User: The target is a translation initiation inhibitor, and the starting design is a 69-residue minibinder.

Target: MVRHHVNLQAVNTTKSPSPVGPYNQAIIAGDWMYCSGQISLDPMNGHMIGNNDIEKETYQVLTNLQGVLSSAGVTTNQVVRTTVFLVDLKDFAKVNTIYGKFFGDGVYPARACIEVTALPKGARIEIDCIAFLK

Starting design: MSLRERLVRLAEQFSGMTLSQIEDFAKHTLGDAMGVNVLEVRIEGDRIVFLLRVEETGEEIEVTVRDQR

The predicted pose of the binder on its target:
């Protein structure tokens, strides 16, 4: 039997909330960076920011993702995929406005957006992403 | 963590982004946590200046961080 060695590099930064379970903020595998989903936790104290205000939560979620990306020297133009989880799809237009400001004028990532029954800690939004490092 | 430290981190995280993006995200992420309102963000030389109003007292203060954009 041939064993394949998997070289995984964990990303750990204080610029994003510490993991609250068995996961890393991101994993780098080859040329790809896989970022964990973020909710609106304050990276400094671990409390939710903007409870039940979808716009405030979205700003914090994207700030947390930027903390992970920037710690690895990765820009938003290198993000190829996002997934947006919402507890209420009626919020999508408000989320889109802030999301668009975050990614700016570059090529937007591929995206799915879905409605879920619940998110951790009563969050209204969670976003994850994948980035290409080269 | 102090307000200055949070502003430094925000500026570093957003170093590849525009001043408008920094201002927008600062206004929406720092207020509730730190008890301040971000009134204005501007460039002075090699520094980013945040003009803030303390919610409890109404005092206006300026906090300056290095512009690492």

How does the binder sit?

Advisor: Two helices and their connecting loop face the target. On the first helix, R6 forms a salt bridge with target D42, R6 and R9 touch target M44, and Q13 and F14 meet target T63 and Q66. On the second, F25 rests against target Y59, L62 and F102, while D24, H28 and T29 also touch that tyrosine. The structures and binding effects described here are computed predictions, not measurements.

User: What does V to I at position 49 do?

Advisor: Binder V49 lies on the second strand, with no lasting target contact. The change is predicted to boost binding, so this mutant becomes the working design. I49 also stays off the target, but binder E12 and Q13 gain contacts around target K15. The extra carbon may adjust the binder's own packing.

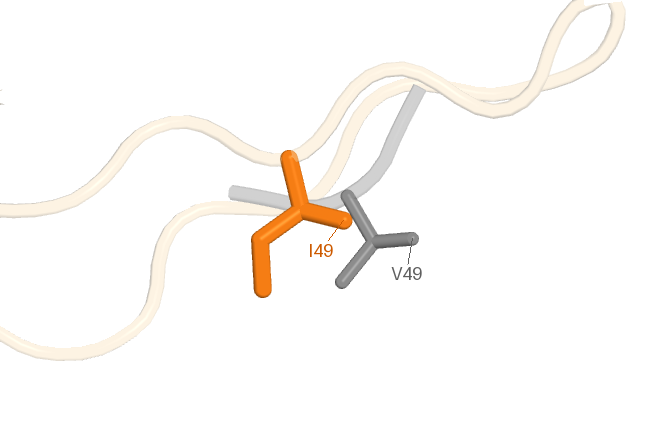
V to I at position 49, with the old side chain gray and the new orange; target residues, blue in close-ups, are too distant to appear. The close-ups each come from a single predicted structure, whose polar contacts are dashed; only those that persist from model to model count as bonds in the text.

User: And R to Q at position 6?

Advisor: Binder R6 pairs with target D42 and touches target M44. Glutamine is predicted to diminish binding sharply. It keeps neither contact, probably because it is shorter and uncharged.

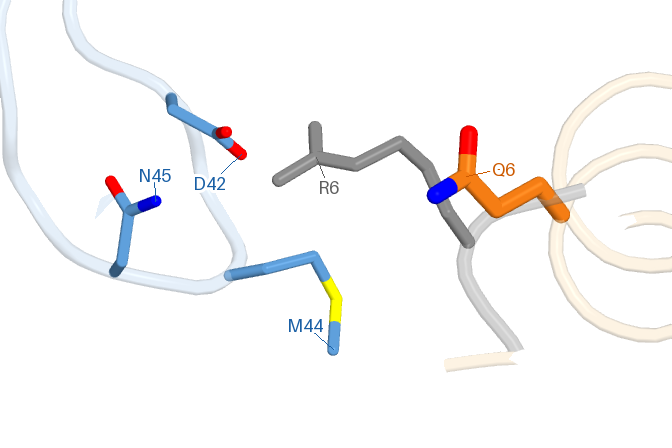
R to Q at position 6, beside target D42, M44 and N45.

User: What about E to N at position 5, E to D at 12, S to N at 15 and D to E at 24?

Advisor: In order, the old residues graze target M44, touch target K15, bond through the backbone to target Q66, and engage target Y59 and K101. Together the changes are predicted to diminish binding. Those contacts all survive, leaving the decline unexplained.

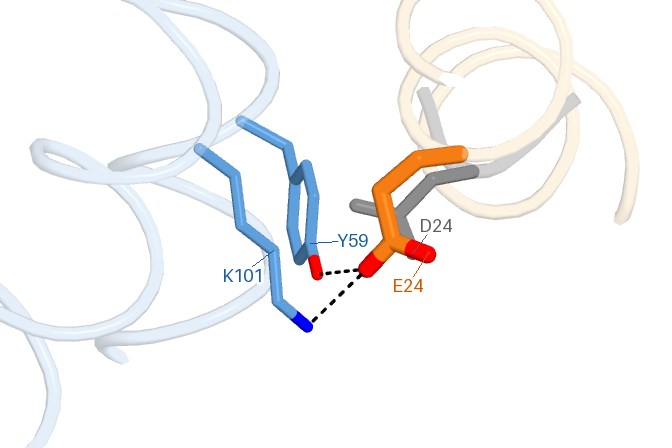
D to E at position 24, with target Y59 and K101.

User: How about D to V at position 24?

Advisor: Binder D24 hydrogen-bonds to target Y59 and forms a salt bridge with target K101. Valine is predicted to boost binding and joins the working design. It keeps only the packing against target Y59, while binder L10 gains target P43 and M44, and binder R6 loses its salt bridge. Better nonpolar packing may outweigh the lost charge pairs.

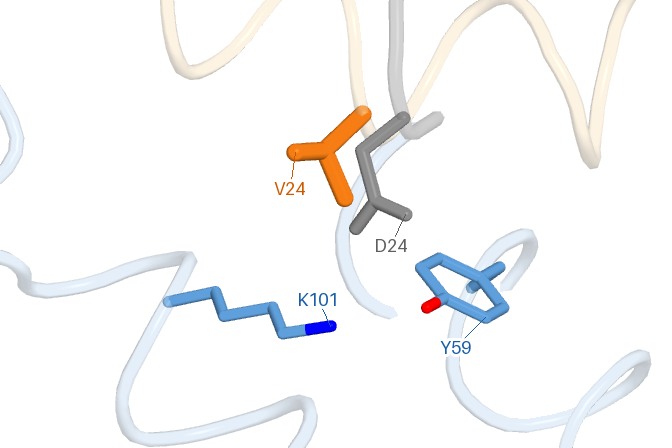
D to V at position 24, near target Y59 and K101.

User: What follows from R to K at position 9, Q to R at 13, G to Y at 16 and Q to K at 21?

Advisor: Binder R9 touches target M44, and binder Q13 bonds to target K15, Q60 and N64. Binder G16 grazes target Q66, and binder Q21 bonds to target F102's backbone. This mutant is predicted to diminish binding. Although binder Y16 reaches target S70 and binder K21 pairs with target D105, binder R13 loses the bonds to target K15 and Q60, one possible cost among four changes.

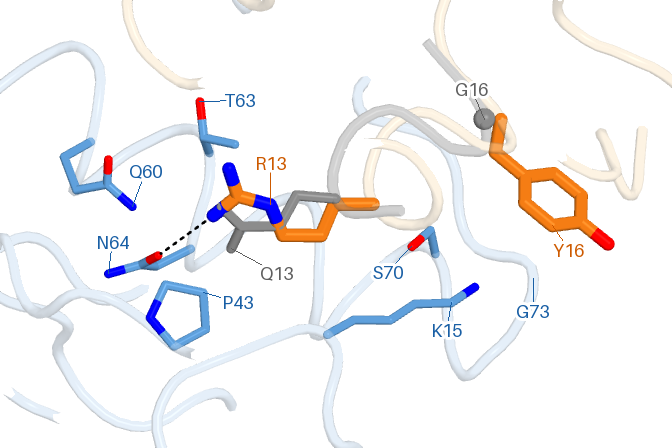
Q to R at position 13 and G to Y at 16, with target K15, Q60, N64 and S70.

User: And Q to L at position 13?

Advisor: Besides its three hydrogen bonds, binder Q13 lies against target P43 and T63. Leucine is predicted to diminish binding greatly, and no reliable arrangement of the complex emerges. Its side chain cannot hydrogen-bond, which suggests that the amide matters here.

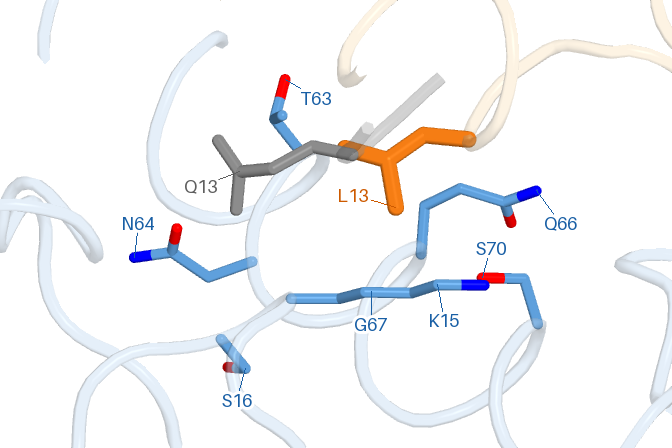
Q to L at position 13, near target K15, T63 and N64.

User: What about F to Q at position 25 with H to E at 28?

Advisor: Binder F25 nestles among target Y59, L62, I98, K101 and F102, and binder H28 bonds to target Y59. The pair is predicted to diminish binding severely, leaving the binder's placement uncertain. Glutamine probably suits that greasy patch poorly, though either change could contribute.

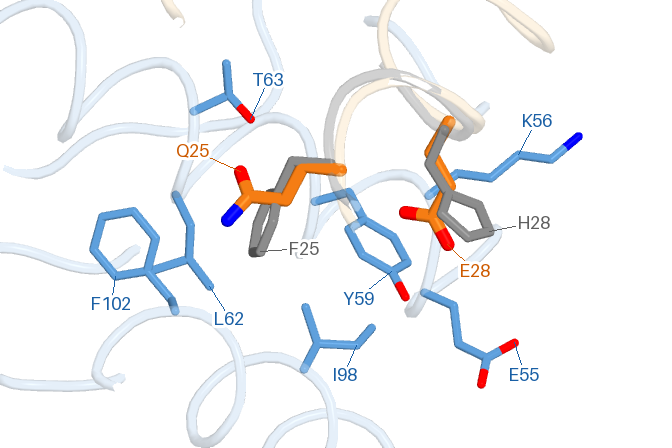
F to Q at position 25 and H to E at 28, overlaid on the earlier pose near target Y59, L62 and F102.

User: And F to V at position 25 alone?

Advisor: The ring of binder F25 spans that same hydrophobic patch. Valine is predicted to diminish binding steeply, with no dependable pose. Being nonpolar seems insufficient without the ring's reach.

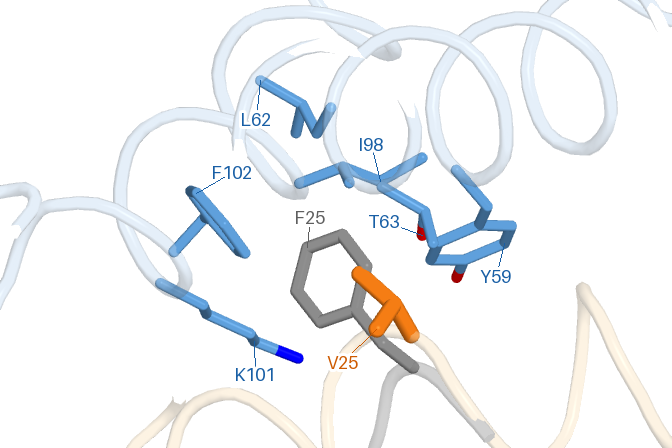
F to V at position 25, among target Y59, L62, I98 and F102.

User: How do H to L at position 28 and T to L at 29 fare?

Advisor: Both old residues touch target Y59, and binder T29 also meets target Q60. The leucines are predicted to diminish binding greatly, and the new contacts are uncertain. Losing histidine's hydrogen bond or crowding the target helix could be responsible.

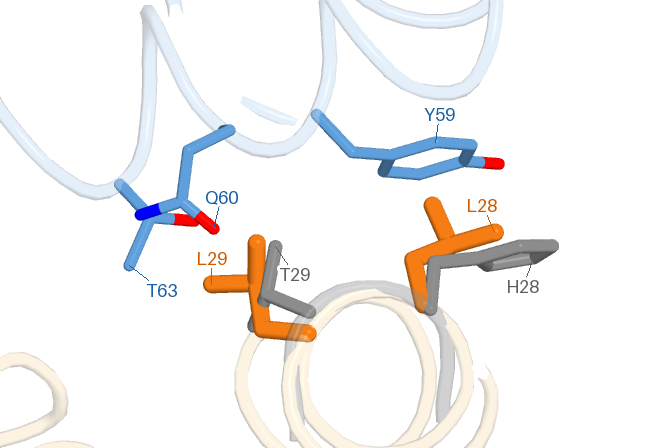
H to L at position 28 and T to L at 29, overlaid on the earlier pose beside target Y59, Q60 and T63.

User: What of E to M at position 12 with F to I at 25?

Advisor: Binder E12 leans on target K15, while binder F25 covers the hydrophobic patch. This mutant is predicted to diminish binding sharply and cannot be placed reliably. Isoleucine may substitute poorly for the ring, as valine does, but its effect is not isolated.

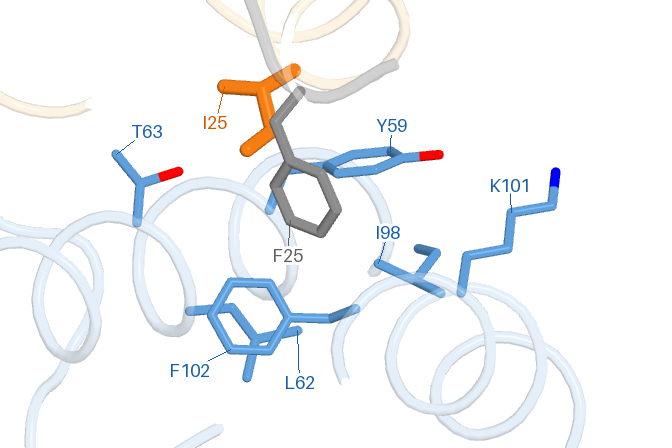
F to I at position 25, facing target Y59, L62, I98 and F102.

User: And Q to Y at position 21?

Advisor: Binder Q21, early in the second helix, bonds to target F102's backbone. Tyrosine is predicted to diminish binding severely, with no trustworthy pose. Its rigid ring may not fit where the flexible amide does.

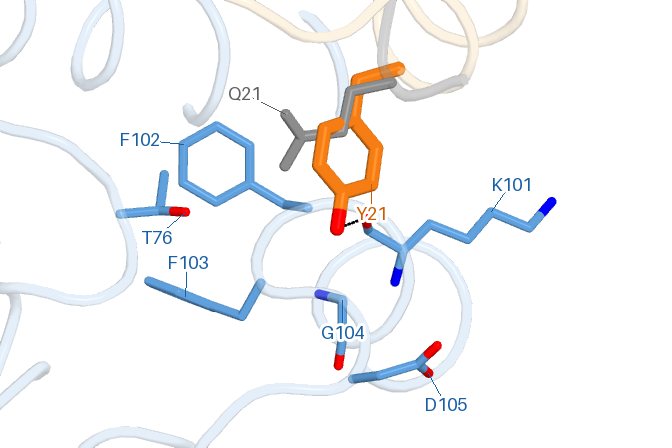
Q to Y at position 21, near target T76, F102 and D105.

User: What about R to W at position 9, L to R at 10, M to F at 17 and F to Q at 25?

Advisor: Binder R9 and L10 touch target M44, binder M17 touches target Q66 and F102, and binder F25 occupies the hydrophobic patch. The combination is predicted to diminish binding greatly, leaving the interface unresolved. Losing the ring at 25 is a plausible cause, though the other changes may contribute.

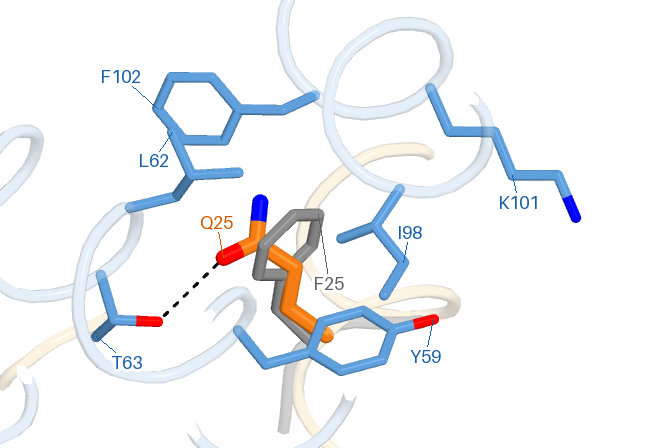
F to Q at position 25, with target Y59, L62, I98 and F102.

User: How about V to E at position 24 and T to V at 29?

Advisor: Both old residues rest on target Y59, with binder T29 also touching target Q60. The pair is predicted to boost binding and enters the working design. Binder E24 bonds to target Y59 and pairs with target K101, while binder V29 contacts target Y59 and T63. Restored polar contacts, a more hydrophobic position 29, or both may help.

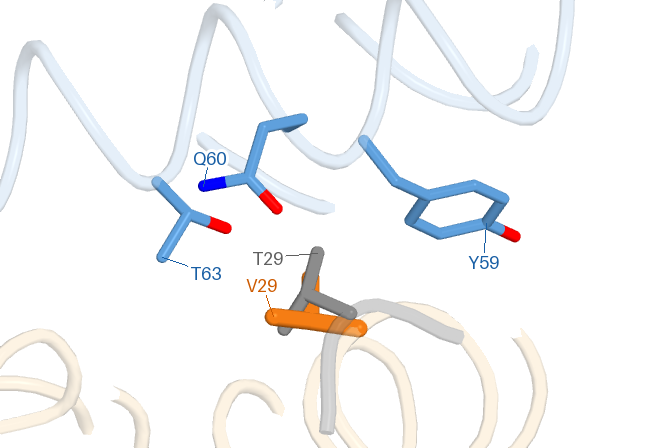
T to V at position 29, beside target Y59, Q60 and T63.

User: And Q to L at position 68?

Advisor: Binder Q68, in the tail, hydrogen-bonds to target K15. Leucine is predicted to diminish binding sharply. That bond disappears, binder L10 leaves target P43 and M44, and binder Q13 loses target Q60. The tail may help seat the first helix.

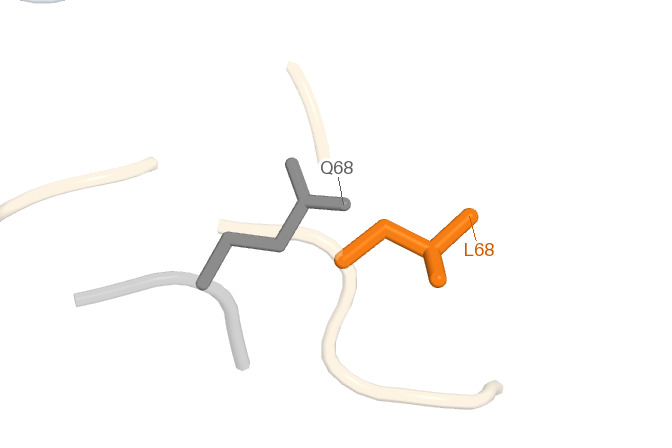
Q to L at position 68, with the old binder overlaid on the new pose and no target residue close enough to draw.

User: What happens with G to I at position 16, E to D at 24, F to D at 25 and D to L at 32?

Advisor: In order, the old residues graze target Q66, engage target Y59 and K101, cover the hydrophobic patch, and touch target K56. These changes are predicted to diminish binding severely, and no convincing pose results. Burying a charge at 25 is probably costly, but four changes prevent firm attribution.

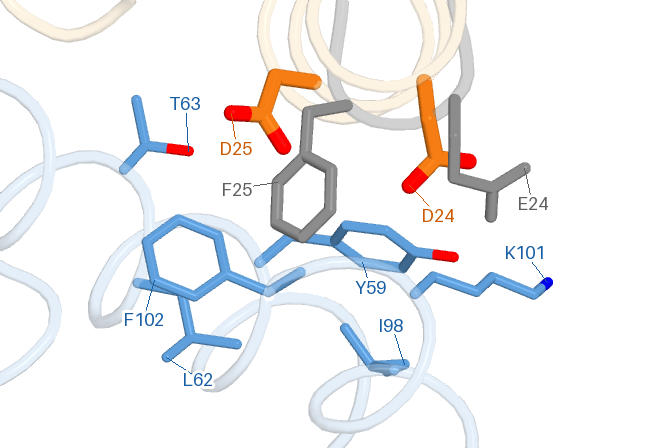
E to D at position 24 and F to D at 25, overlaid on the earlier pose near target Y59, K101 and F102.

User: And L to I at position 3?

Advisor: Binder L3, on the first helix, has no lasting target contact. Isoleucine is predicted to diminish binding greatly. It makes no lasting contact either, yet binder L10 loses target P43 and M44, and binder Q13 loses target Q60. Branching near the backbone might shift the helix.

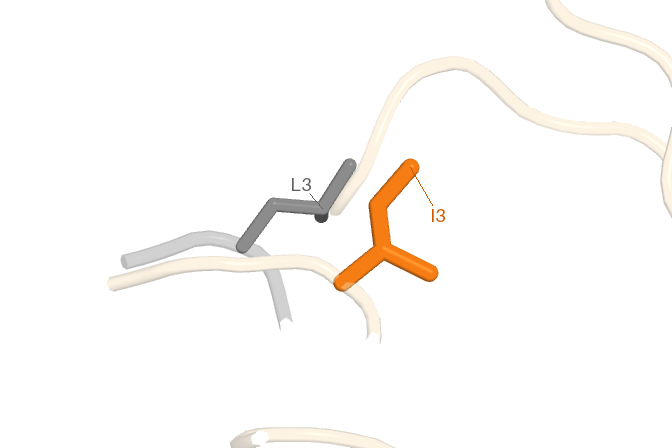
L to I at position 3, with no target residue close enough to show.

User: What about L to V at position 10, K to P at 27, G to K at 31 and A to V at 33?

Advisor: Binder L10 touches target P43 and M44. On the second helix, K27 and G31 lack lasting target contacts, and A33 grazes target I49. This mutant is predicted to boost binding and becomes the working design. Binder V10 keeps target M44, binder V33 settles against target I49, and binder Q21 gains a bond to target T76. The added nonpolar contact may help, but no single change can take credit.

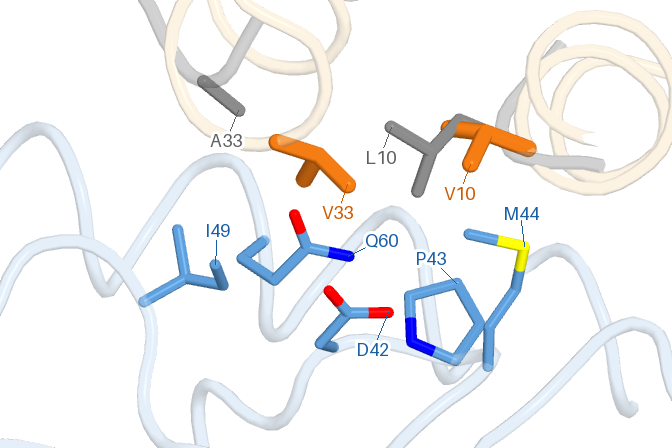
L to V at position 10 and A to V at 33, near target P43, M44 and I49.

User: And V to Y at position 33?

Advisor: Binder V33 rests against target I49. Tyrosine is predicted to diminish binding. It adds a bond to target D42 and touches target P43 and M44, but binder V10 loses that methionine. The large ring may displace a more useful contact.

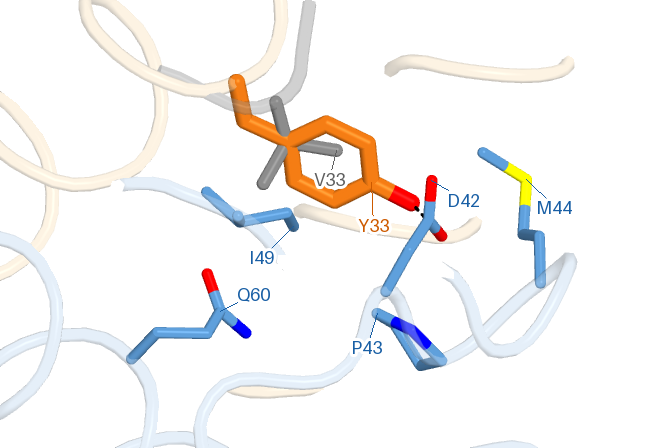
V to Y at position 33, beside target D42, P43, M44 and I49.

User: Which design is best overall?

Advisor: The working design with binder V10, E24, P27, V29, K31, V33 and I49. Together these changes are predicted to boost binding greatly over the start, and the modelled interface is confident.

Final design: MSLRERLVRVAEQFSGMTLSQIEEFAPHVLKDVMGVNVLEVRIEGDRIIFLLRVEETGEEIEVTVRDQR

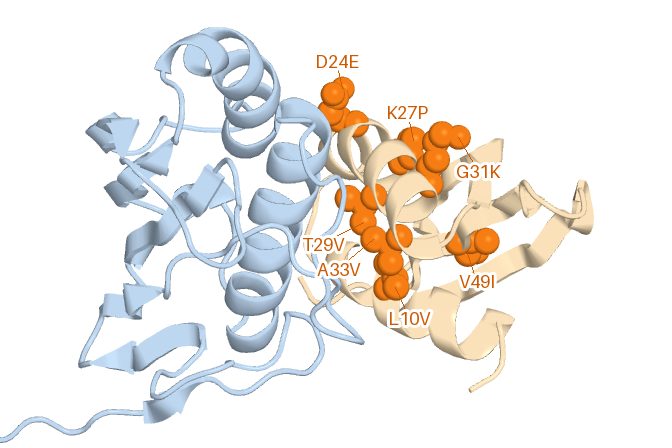
The final complex, with the target pale blue, the binder pale orange and the changed side chains as orange spheres.

User: What does this target want from a binder?

Advisor: The predictions favor an aromatic F25 against target Y59, L62, I98 and F102, with binder E24, H28 and V29 gathered around that tyrosine. They favor glutamines for hydrogen bonding: binder Q13 to target K15, Q60 and N64, binder Q21 to target T76 and F102, and binder Q68 to target K15. Near target M44 and I49, they favor binder R6 and modest nonpolar side chains at 10 and 33.

They disfavor smaller or polar residues at binder position 25, hydrophobic replacements for those glutamines, and tyrosine at 33. Even conservative changes off the interface, as at binder L3, can greatly diminish predicted binding.